The starting design is a 77-residue minibinder that rests against a mostly helical face of its target, an acyl carrier protein from Actinomycetes. Every structure and binding effect described here is predicted by computation, not measured.

Target sequence: MTNAALTQERLRGLPPQERAEALEDLALTAFRRVLLMDEDEELPVDVSFFDLGLTSLRLMDVKQGLERELGLDIDATALFNQPTIEQLVAYLDNALEVSA

Starting binder sequence: SNMSEEERERFTRFLDNLMLELIEEYKDIMSEEEILEEMKSLRRQLYPDLDEEMRRIFEIFFEGFKKLLREVFEEMN

Backbone model:
Amino acid sequence: MTNAALTQERLRGLPPQERAEALEDLALTAFRRVLLMDEDEELPVDVSFFDLGLTSLRLMDVKQGLERELGLDIDATALFNQPTIEQLVAYLDNALEVSA
Amino acid sequence: SNMSEEERERFTRFLDNLMLELIEEYKDIMSEEEILEEMKSLRRQLYPDLDEEMRRIFEIFFEGFKKLLREVFEEMN
Repeated sequence: MTNAALTQERLRGLPPQERAEALEDLALTAFRRVLLMDEDEELPVDVSFFDLGLTSLRLMDVKQGLERELGLDIDATALFNQPTIEQLVAYLDNALEVSA
Repeated sequence: SNMSEEERERFTRFLDNLMLELIEEYKDIMSEEEILEEMKSLRRQLYPDLDEEMRRIFEIFFEGFKKLLREVFEEMN
């Protein structure tokens, strides 16, 4: 079983609120890494990616990283149709549930 | 699928930013051909998620990207 498969299994076993929080933590880690932020730096989840200083190339990096972590295919259109971390987490939560 | 006007505008801004950044980030460390191959790799990653209208838009931007890339490298000589 791959690390992504273990991650999916753990997330699906959580109550919905805990799963959303875990997905948010995963997303924040991915965005902080790409933005070269410290782990304790505040990153607002309700602000547009471009207002946070992300570029399209960096968003593709986030997408690829989350796909590896979660074992999911993330629709590239989600990056511009769900342009905040909060919205992306809601997308991921739904994608995880449907793929079960 | 039918894109809304807002979705089309977001997509074109996304593409413009992507193509400009790829050139600006790599022009001093990669060859013109290597940068072109990187954009082709990104095209392969994006294409499965794009509907027919988005693919037509992408190809228009890609032709512009090739022209801009050529011009940037000509100016560096």

The binder's first helix runs from target Phe80 and Asn81, past Thr55, Ser56 and Leu57, to a salt bridge with target Arg58. The second meets target Met60, Gln64, Asp75 and Ala76, and the third reaches target Thr77 and Phe80. Each candidate is made from the best design so far, called the baseline, and compared with it.

Is p.Asn17Ser + p.Glu25Lys likely to hurt the interaction, given that in the first helix Asn17 touches target Thr55 and hydrogen-bonds to Ser56, while Glu25 pairs with target Arg58?

Yes, it is predicted to hurt, and the baseline stays. Ser17 keeps a hydrogen bond to target Ser56, but Lys25 only grazes target Leu57 and Asp61. Losing the salt bridge is a plausible cause, though either edit could contribute.

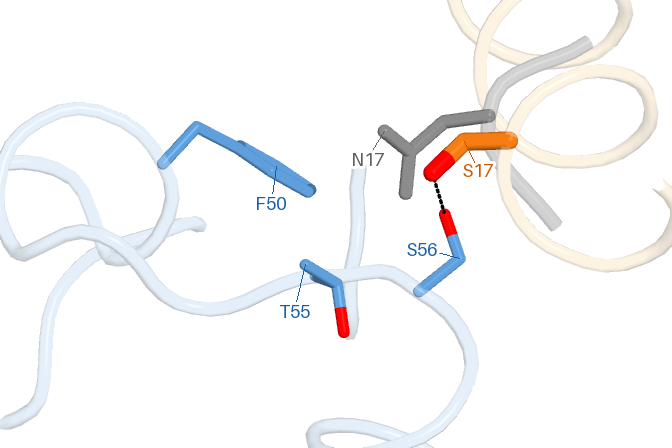
Binder p.Asn17Ser is shown with target Phe50, Thr55 and Ser56, the old side chain in gray, the new in orange and target residues in blue. Throughout, dashed lines are the polar contacts of just the one model drawn; the text counts only contacts that most of the models share.

True or false: p.Met30Lys + p.Asp51Asn, at two loop positions with no lasting target contact, would favor binding?

True, predicted binding improves, and both edits are carried forward. Neither new residue engages the target. Elsewhere, binder Glu21 takes over from Asn17 in bonding to target Ser56, and binder Leu42 settles against target Met60. The benefit seems indirect.

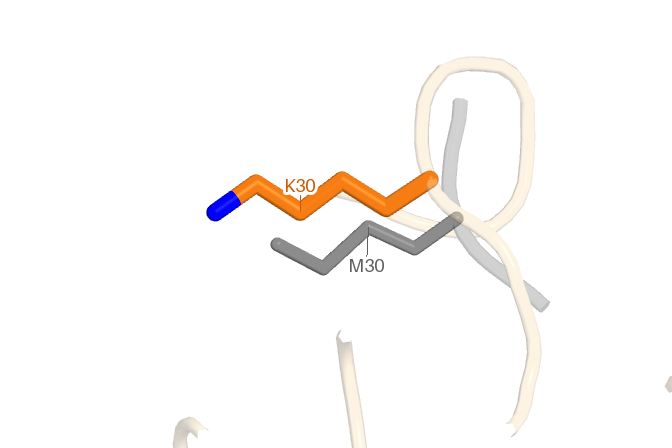
Binder p.Met30Lys is shown, with no target residue near enough to draw.

What does p.Tyr26Phe + p.Leu46Lys mean for target engagement, when Tyr26 only brushes target Leu57 and Arg58, and Leu46 in the second helix lies against target Met60?

Much weaker engagement is predicted, and the binder can no longer be placed reliably. A charged lysine probably suits the nonpolar methionine poorly, although its effect is not isolated.

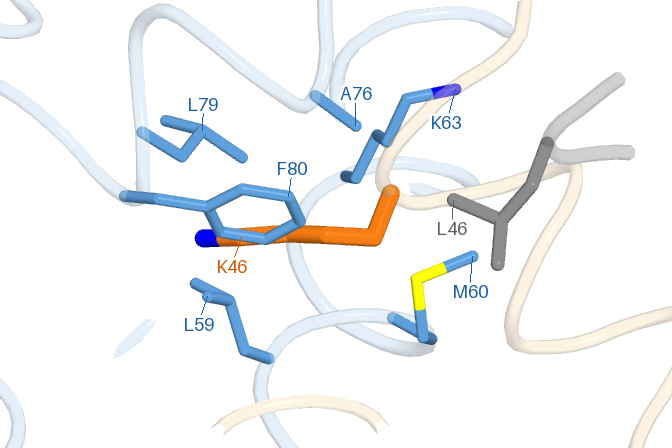
Binder p.Leu46Lys is overlaid on the baseline pose near target Met60, Lys63 and Ala76.

True or false: p.Leu50Phe, at a loop position without steady target contact, would boost affinity?

False; computed affinity drops sharply, and no dependable binding arrangement emerges. The contacts do not explain this, though the larger ring might distort the loop.

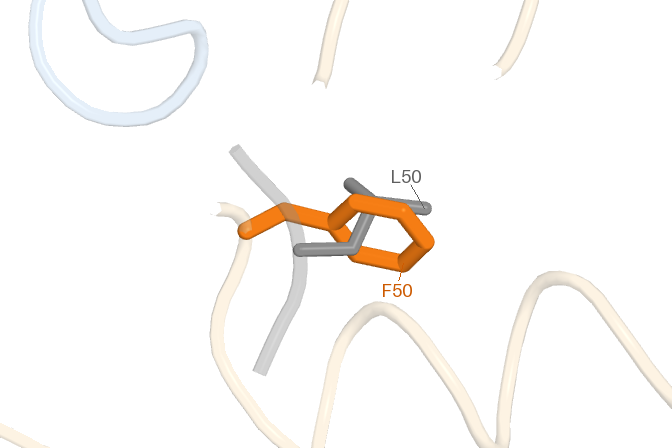
Binder p.Leu50Phe appears with no target residue in drawing range.

What does p.Phe14Asp + p.Leu42Phe do to binding, where Phe14 lies across target Ser56, Met60 and Phe80, and Leu42 also meets that methionine?

It severely impairs modelled binding, leaving the binder's position uncertain. Putting a carboxylate on a largely hydrophobic patch is probably costly, and the bulkier binder Phe42 may add crowding.

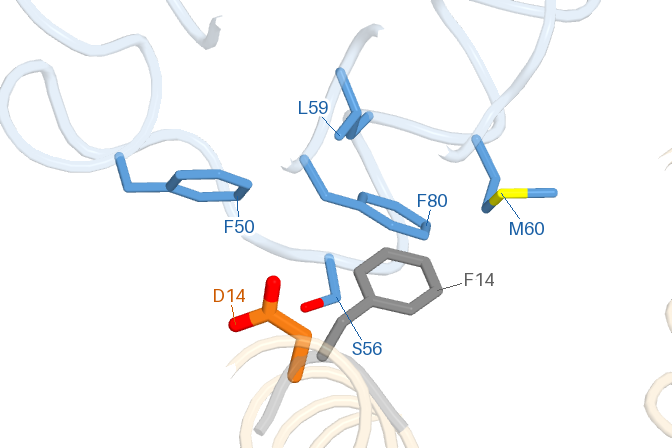
Binder p.Phe14Asp is overlaid on the baseline pose beside target Ser56, Met60 and Phe80.

Could p.Asn17Gln + p.Glu25Phe give a tighter hold, with Asn17 now only skimming target Ser56 and Glu25 still paired with target Arg58?

No, a far looser hold is expected, with no trustworthy placement. Phenylalanine cannot make the salt bridge, which may account for part of the loss.

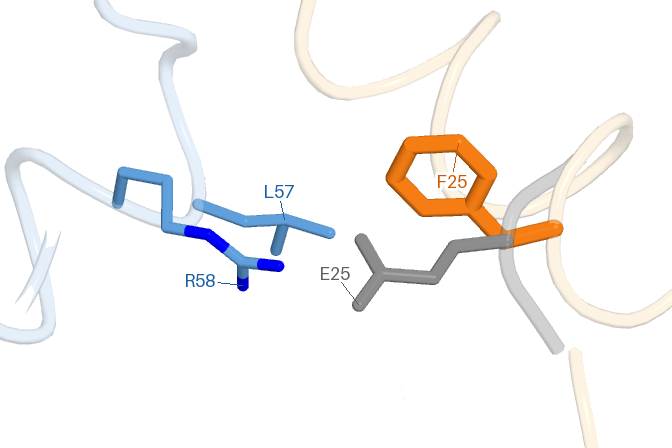
Binder p.Glu25Phe is shown beside target Leu57 and Arg58.

Binder Glu21 touches target Thr55 and hydrogen-bonds to the backbone of Ser56 and Leu57, while binder Asp49 bonds to the backbone of target Ala76, close to the like-charged Asp75. Is p.Glu21Gln + p.Asp49Arg likely to hurt the interaction?

Yes, it is predicted to hurt badly, and no clear bound arrangement remains. Arginine looks complementary to target Asp75, but giving up the aspartate's backbone bond may outweigh that attraction. The glutamine's share is unknown.

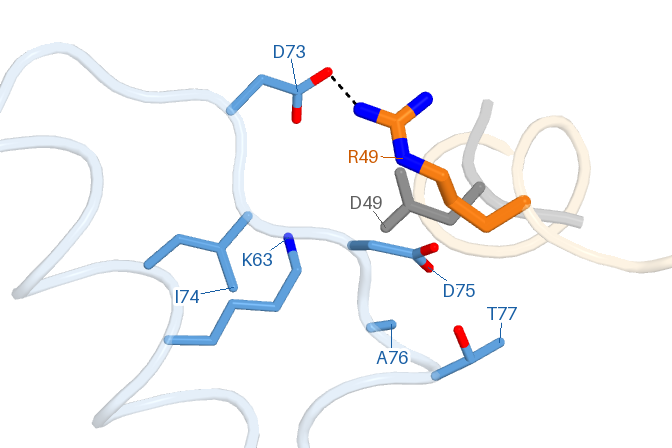
Binder p.Asp49Arg is shown near target Lys63, Asp73, Asp75 and Ala76.

True or false: p.Gly64Val, at a third-helix position with no persistent target contact, would favor binding?

False; it disfavors binding in the prediction. Val64 also stays off the target, while binder Glu7 gains contact with target Asn81. That does not explain the decline, but a branched side chain may fit poorly among the binder's helices.

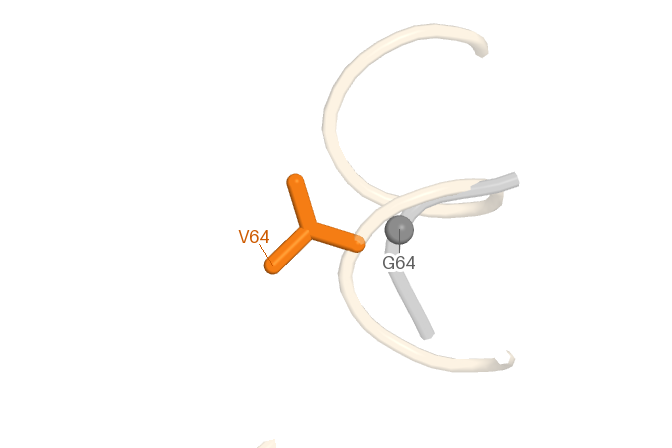
Binder p.Gly64Val is shown, with the target too distant to draw.

How would p.Leu46Tyr, replacing a leucine that rests on target Met60, affect engagement?

Weaker engagement is predicted. Tyr46 reaches target Lys63 as well as Met60, and binder Glu7 and Arg10 gain contacts. However, the salt bridge to target Arg58, the bond to target Ala76 and binder Gln45's contact with target Met60 disappear. Accommodating the ring may shift the whole binder.

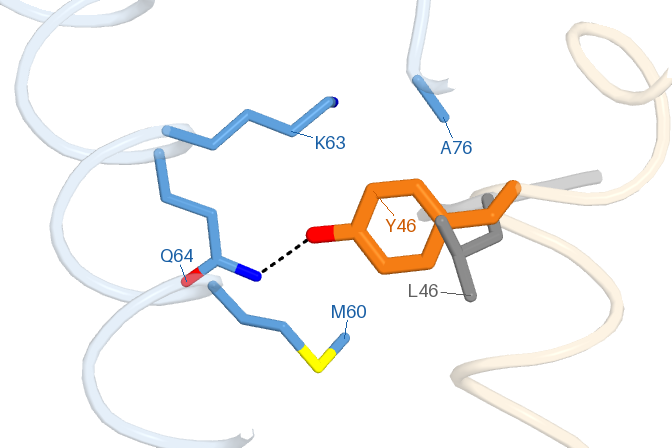
Binder p.Leu46Tyr is shown among target Met60, Lys63, Gln64 and Ala76.

True or false: p.Leu18Phe, enlarging a first-helix residue that sits against target Ser56 and Leu57, would boost affinity?

False; modelled affinity goes down. Phe18 keeps both neighbors and adds target Met60, but binder Leu22 loses target Leu57 and binder Leu46 loses target Met60. The ring seems to gain its contact at the leucines' expense.

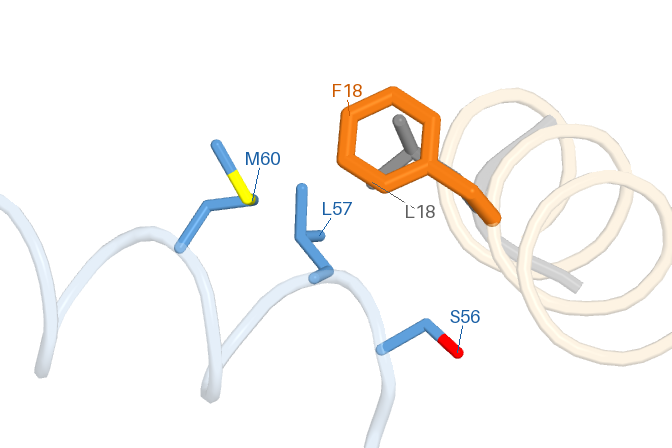
Binder p.Leu18Phe is shown with target Ser56, Leu57 and Met60.

What happens to binding with p.Ile60Glu + p.Phe61Glu, which replaces two hydrophobic third-helix residues that lack steady target contact?

Predicted binding is enhanced, and both edits join the baseline. Neither glutamate engages the target. Binder Glu25 now leans on target Leu57, while binder Gln45 leaves target Met60. These small shifts offer no clear explanation for the gain.

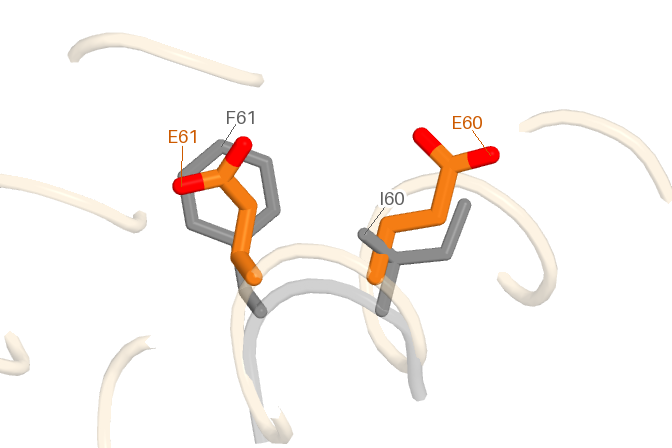
Binder p.Ile60Glu + p.Phe61Glu is shown, with no target residue close enough to include.

Could p.Leu42Thr, changing a second-helix leucine that presses on target Met60, tighten the hold?

No, the computed hold is looser. Thr42 makes no lasting target contact, probably because it is too short and polar to cover the methionine.

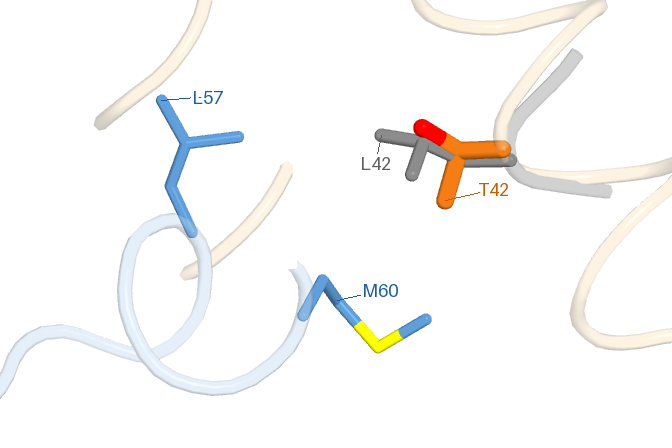
Binder p.Leu42Thr is shown with target Leu57 and Met60.

Would p.Gln45Tyr + p.Asp49Lys hurt the interaction, given that Gln45 hydrogen-bonds to target Gln64, and Asp49 sits by target Asp75 while bonding to the Ala76 backbone?

Yes, the predicted harm is large. Tyr45 touches target Met60 and Gln64 and hydrogen-bonds to Lys63 and Glu67. Lys49 forms salt bridges with target Glu67 and Asp73 but approaches the positive Lys63. That repulsion, the lost backbone bond and binder Leu42's departure from target Met60 may together outweigh the new contacts.

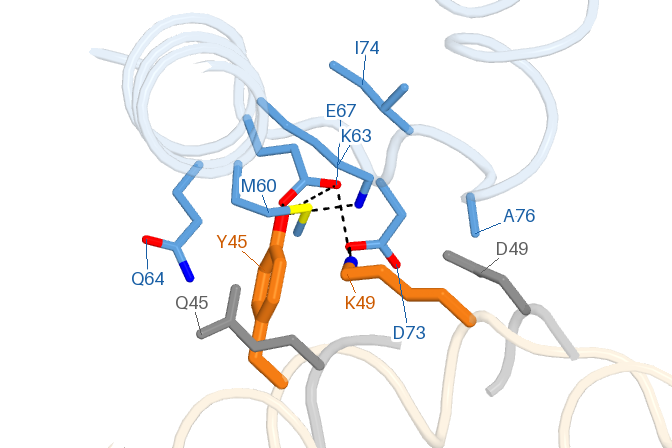
Binder p.Gln45Tyr + p.Asp49Lys is shown near target Met60, Lys63, Gln64, Glu67 and Asp73.

Binder Arg10 hydrogen-bonds to target Asn81, and binder Glu21 to the backbone of target Ser56 and Leu57. True or false: p.Arg10Ile + p.Glu21Asp would favor binding?

False; predicted binding is about the same, so the baseline stands. Ile10 rests on target Phe80, and Asp21 preserves the backbone bonds. Hydrophobic contact may make up for the arginine's lost hydrogen bond.

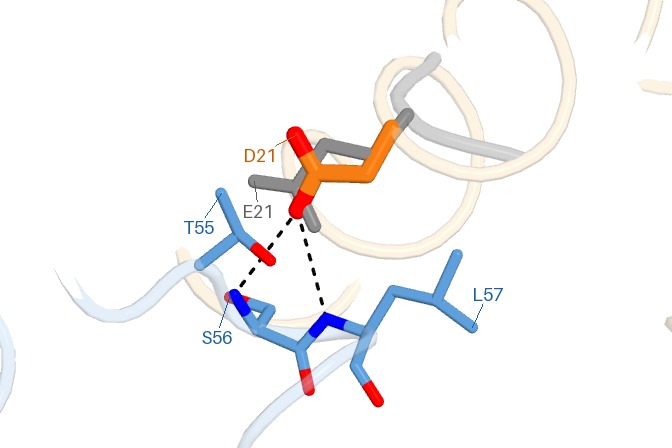
Binder p.Glu21Asp is shown beside target Thr55, Ser56 and Leu57.

What follows for engagement from p.Phe14Asn + p.Leu22Phe, when Phe14 covers target Ser56, Met60 and Phe80, and Leu22 meets target Leu57?

Far weaker engagement is expected, and the binder finds no convincing position. Even an uncharged polar residue may be a poor substitute for the Phe14 ring, though added bulk at binder position 22 could also be responsible.

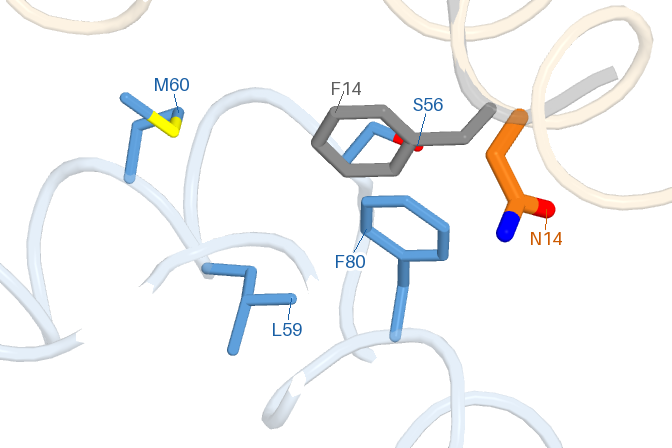
Binder p.Phe14Asn is overlaid on the baseline pose with target Ser56, Leu59, Met60 and Phe80.

True or false: p.Leu22Trp + p.Leu42Val, replacing leucines that touch target Leu57 and Met60 respectively, would raise affinity?

False; predicted affinity falls steeply. Trp22 still touches target Leu57, but Val42 scarcely reaches target Met60, which binder Leu18 now contacts. Binder Arg10 loses its bond to target Asn81. Valine, like threonine, seems too short here, and the tryptophan may compound the loss.

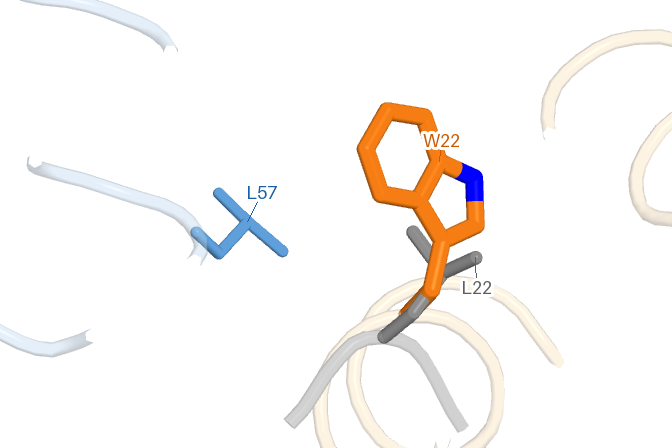
Binder p.Leu22Trp is shown with target Leu57.

What does p.Glu21Ser do to binding, given that Glu21 lies against target Thr55 and Ser56 and bonds to the backbone of Ser56 and Leu57?

It enhances modelled binding and enters the baseline. Ser21 keeps only the contact with target Thr55. However, binder Phe14 gains a backbone hydrogen bond to target Ser56 and reaches Leu79, and binder Glu7 bonds to target Asn81. The smaller residue may let the first helix seat better.

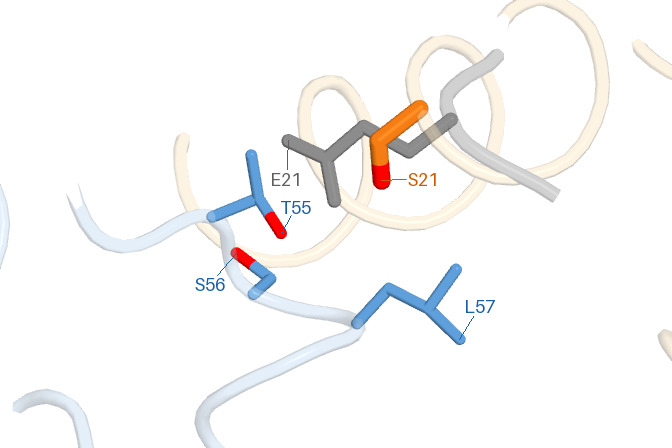
Binder p.Glu21Ser is shown beside target Thr55, Ser56 and Leu57.

Could p.Glu25Ser give a tighter hold, where Glu25 leans on target Leu57 and forms a salt bridge with Arg58?

No, the predicted hold is much looser. Ser25 only grazes target Leu57, and binder Glu7 loses its bond to target Asn81. This single edit suggests that the glutamate's reach and charge help anchor the helix.

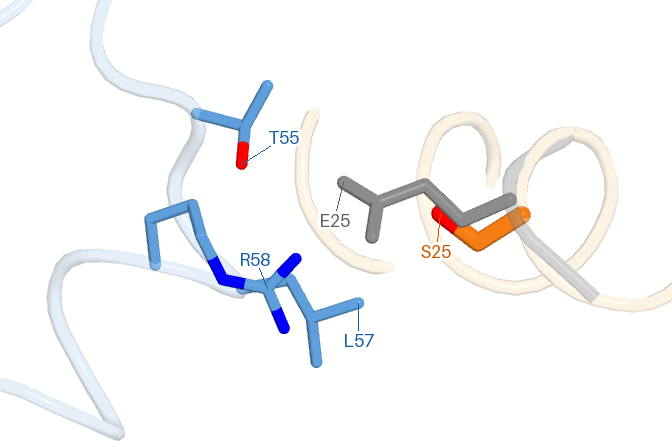
Binder p.Glu25Ser is shown with target Thr55, Leu57 and Arg58.

Is p.Asn17Ser + p.Glu25Lys likely to hurt the present baseline, in which Asn17 again hydrogen-bonds to target Ser56 and Glu25 meets target Leu57 and Arg58?

Yes, it is predicted to hurt greatly, this time leaving no reliable placement. Lysine probably repels target Arg58, and without Glu21's backbone bonds the binder may depend more on these two positions.

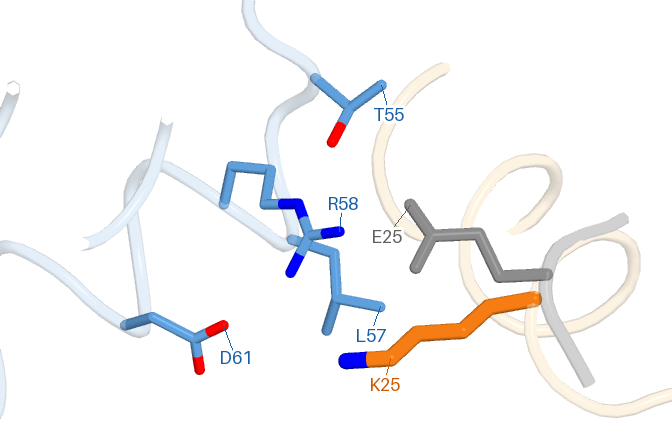
Binder p.Glu25Lys is shown with target Thr55, Leu57, Arg58 and Asp61.

The best design carries p.Glu21Ser + p.Met30Lys + p.Asp51Asn + p.Ile60Glu + p.Phe61Glu. Its interface is modelled with confidence, and its predicted binding is far better than the starting design's.

Final binder sequence: SNMSEEERERFTRFLDNLMLSLIEEYKDIKSEEEILEEMKSLRRQLYPDLNEEMRRIFEEEFEGFKKLLREVFEEMN

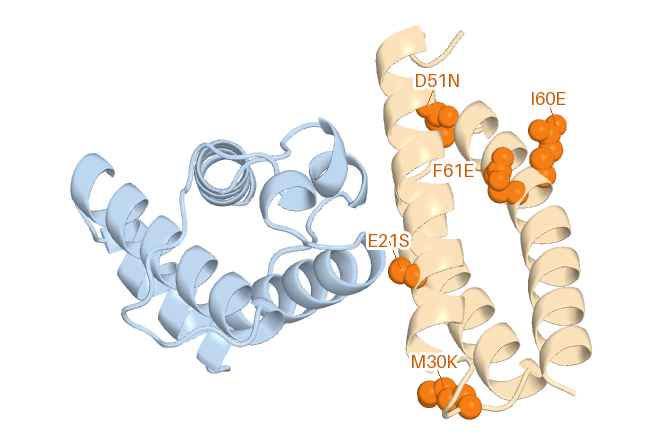
The final complex shows the target in pale blue and the binder in pale orange, with side chains that differ from the start as orange spheres.

The predictions favor a binder that covers target Leu57 and Met60 with leucines at positions 18, 22, 42 and 46, and spans target Met60, Leu79 and Phe80 with Phe14. Around this hydrophobic center, they favor binder Glu25 facing target Arg58 and a small serine at position 21 beside target Thr55. The best design also keeps hydrogen bonds from binder Asn17 to target Ser56, from Glu7 and Arg10 to target Asn81, from Gln45 to target Gln64, and from Asp49 to the target Ala76 backbone. The evidence is clearest at binder positions 18, 21, 25, 42 and 46, each edited alone; positions 14, 22 and 49 are tested only in pairs.

The predictions disfavor swapping the interface leucines for aromatic rings, shortening binder Leu42, removing the charge of Glu25, and pairs of edits that make position 14 polar or position 49 positive. Away from the interface, they favor the paired polar edits at binder positions 30 and 51 and at 60 and 61, but not extra bulk at 50 or 64.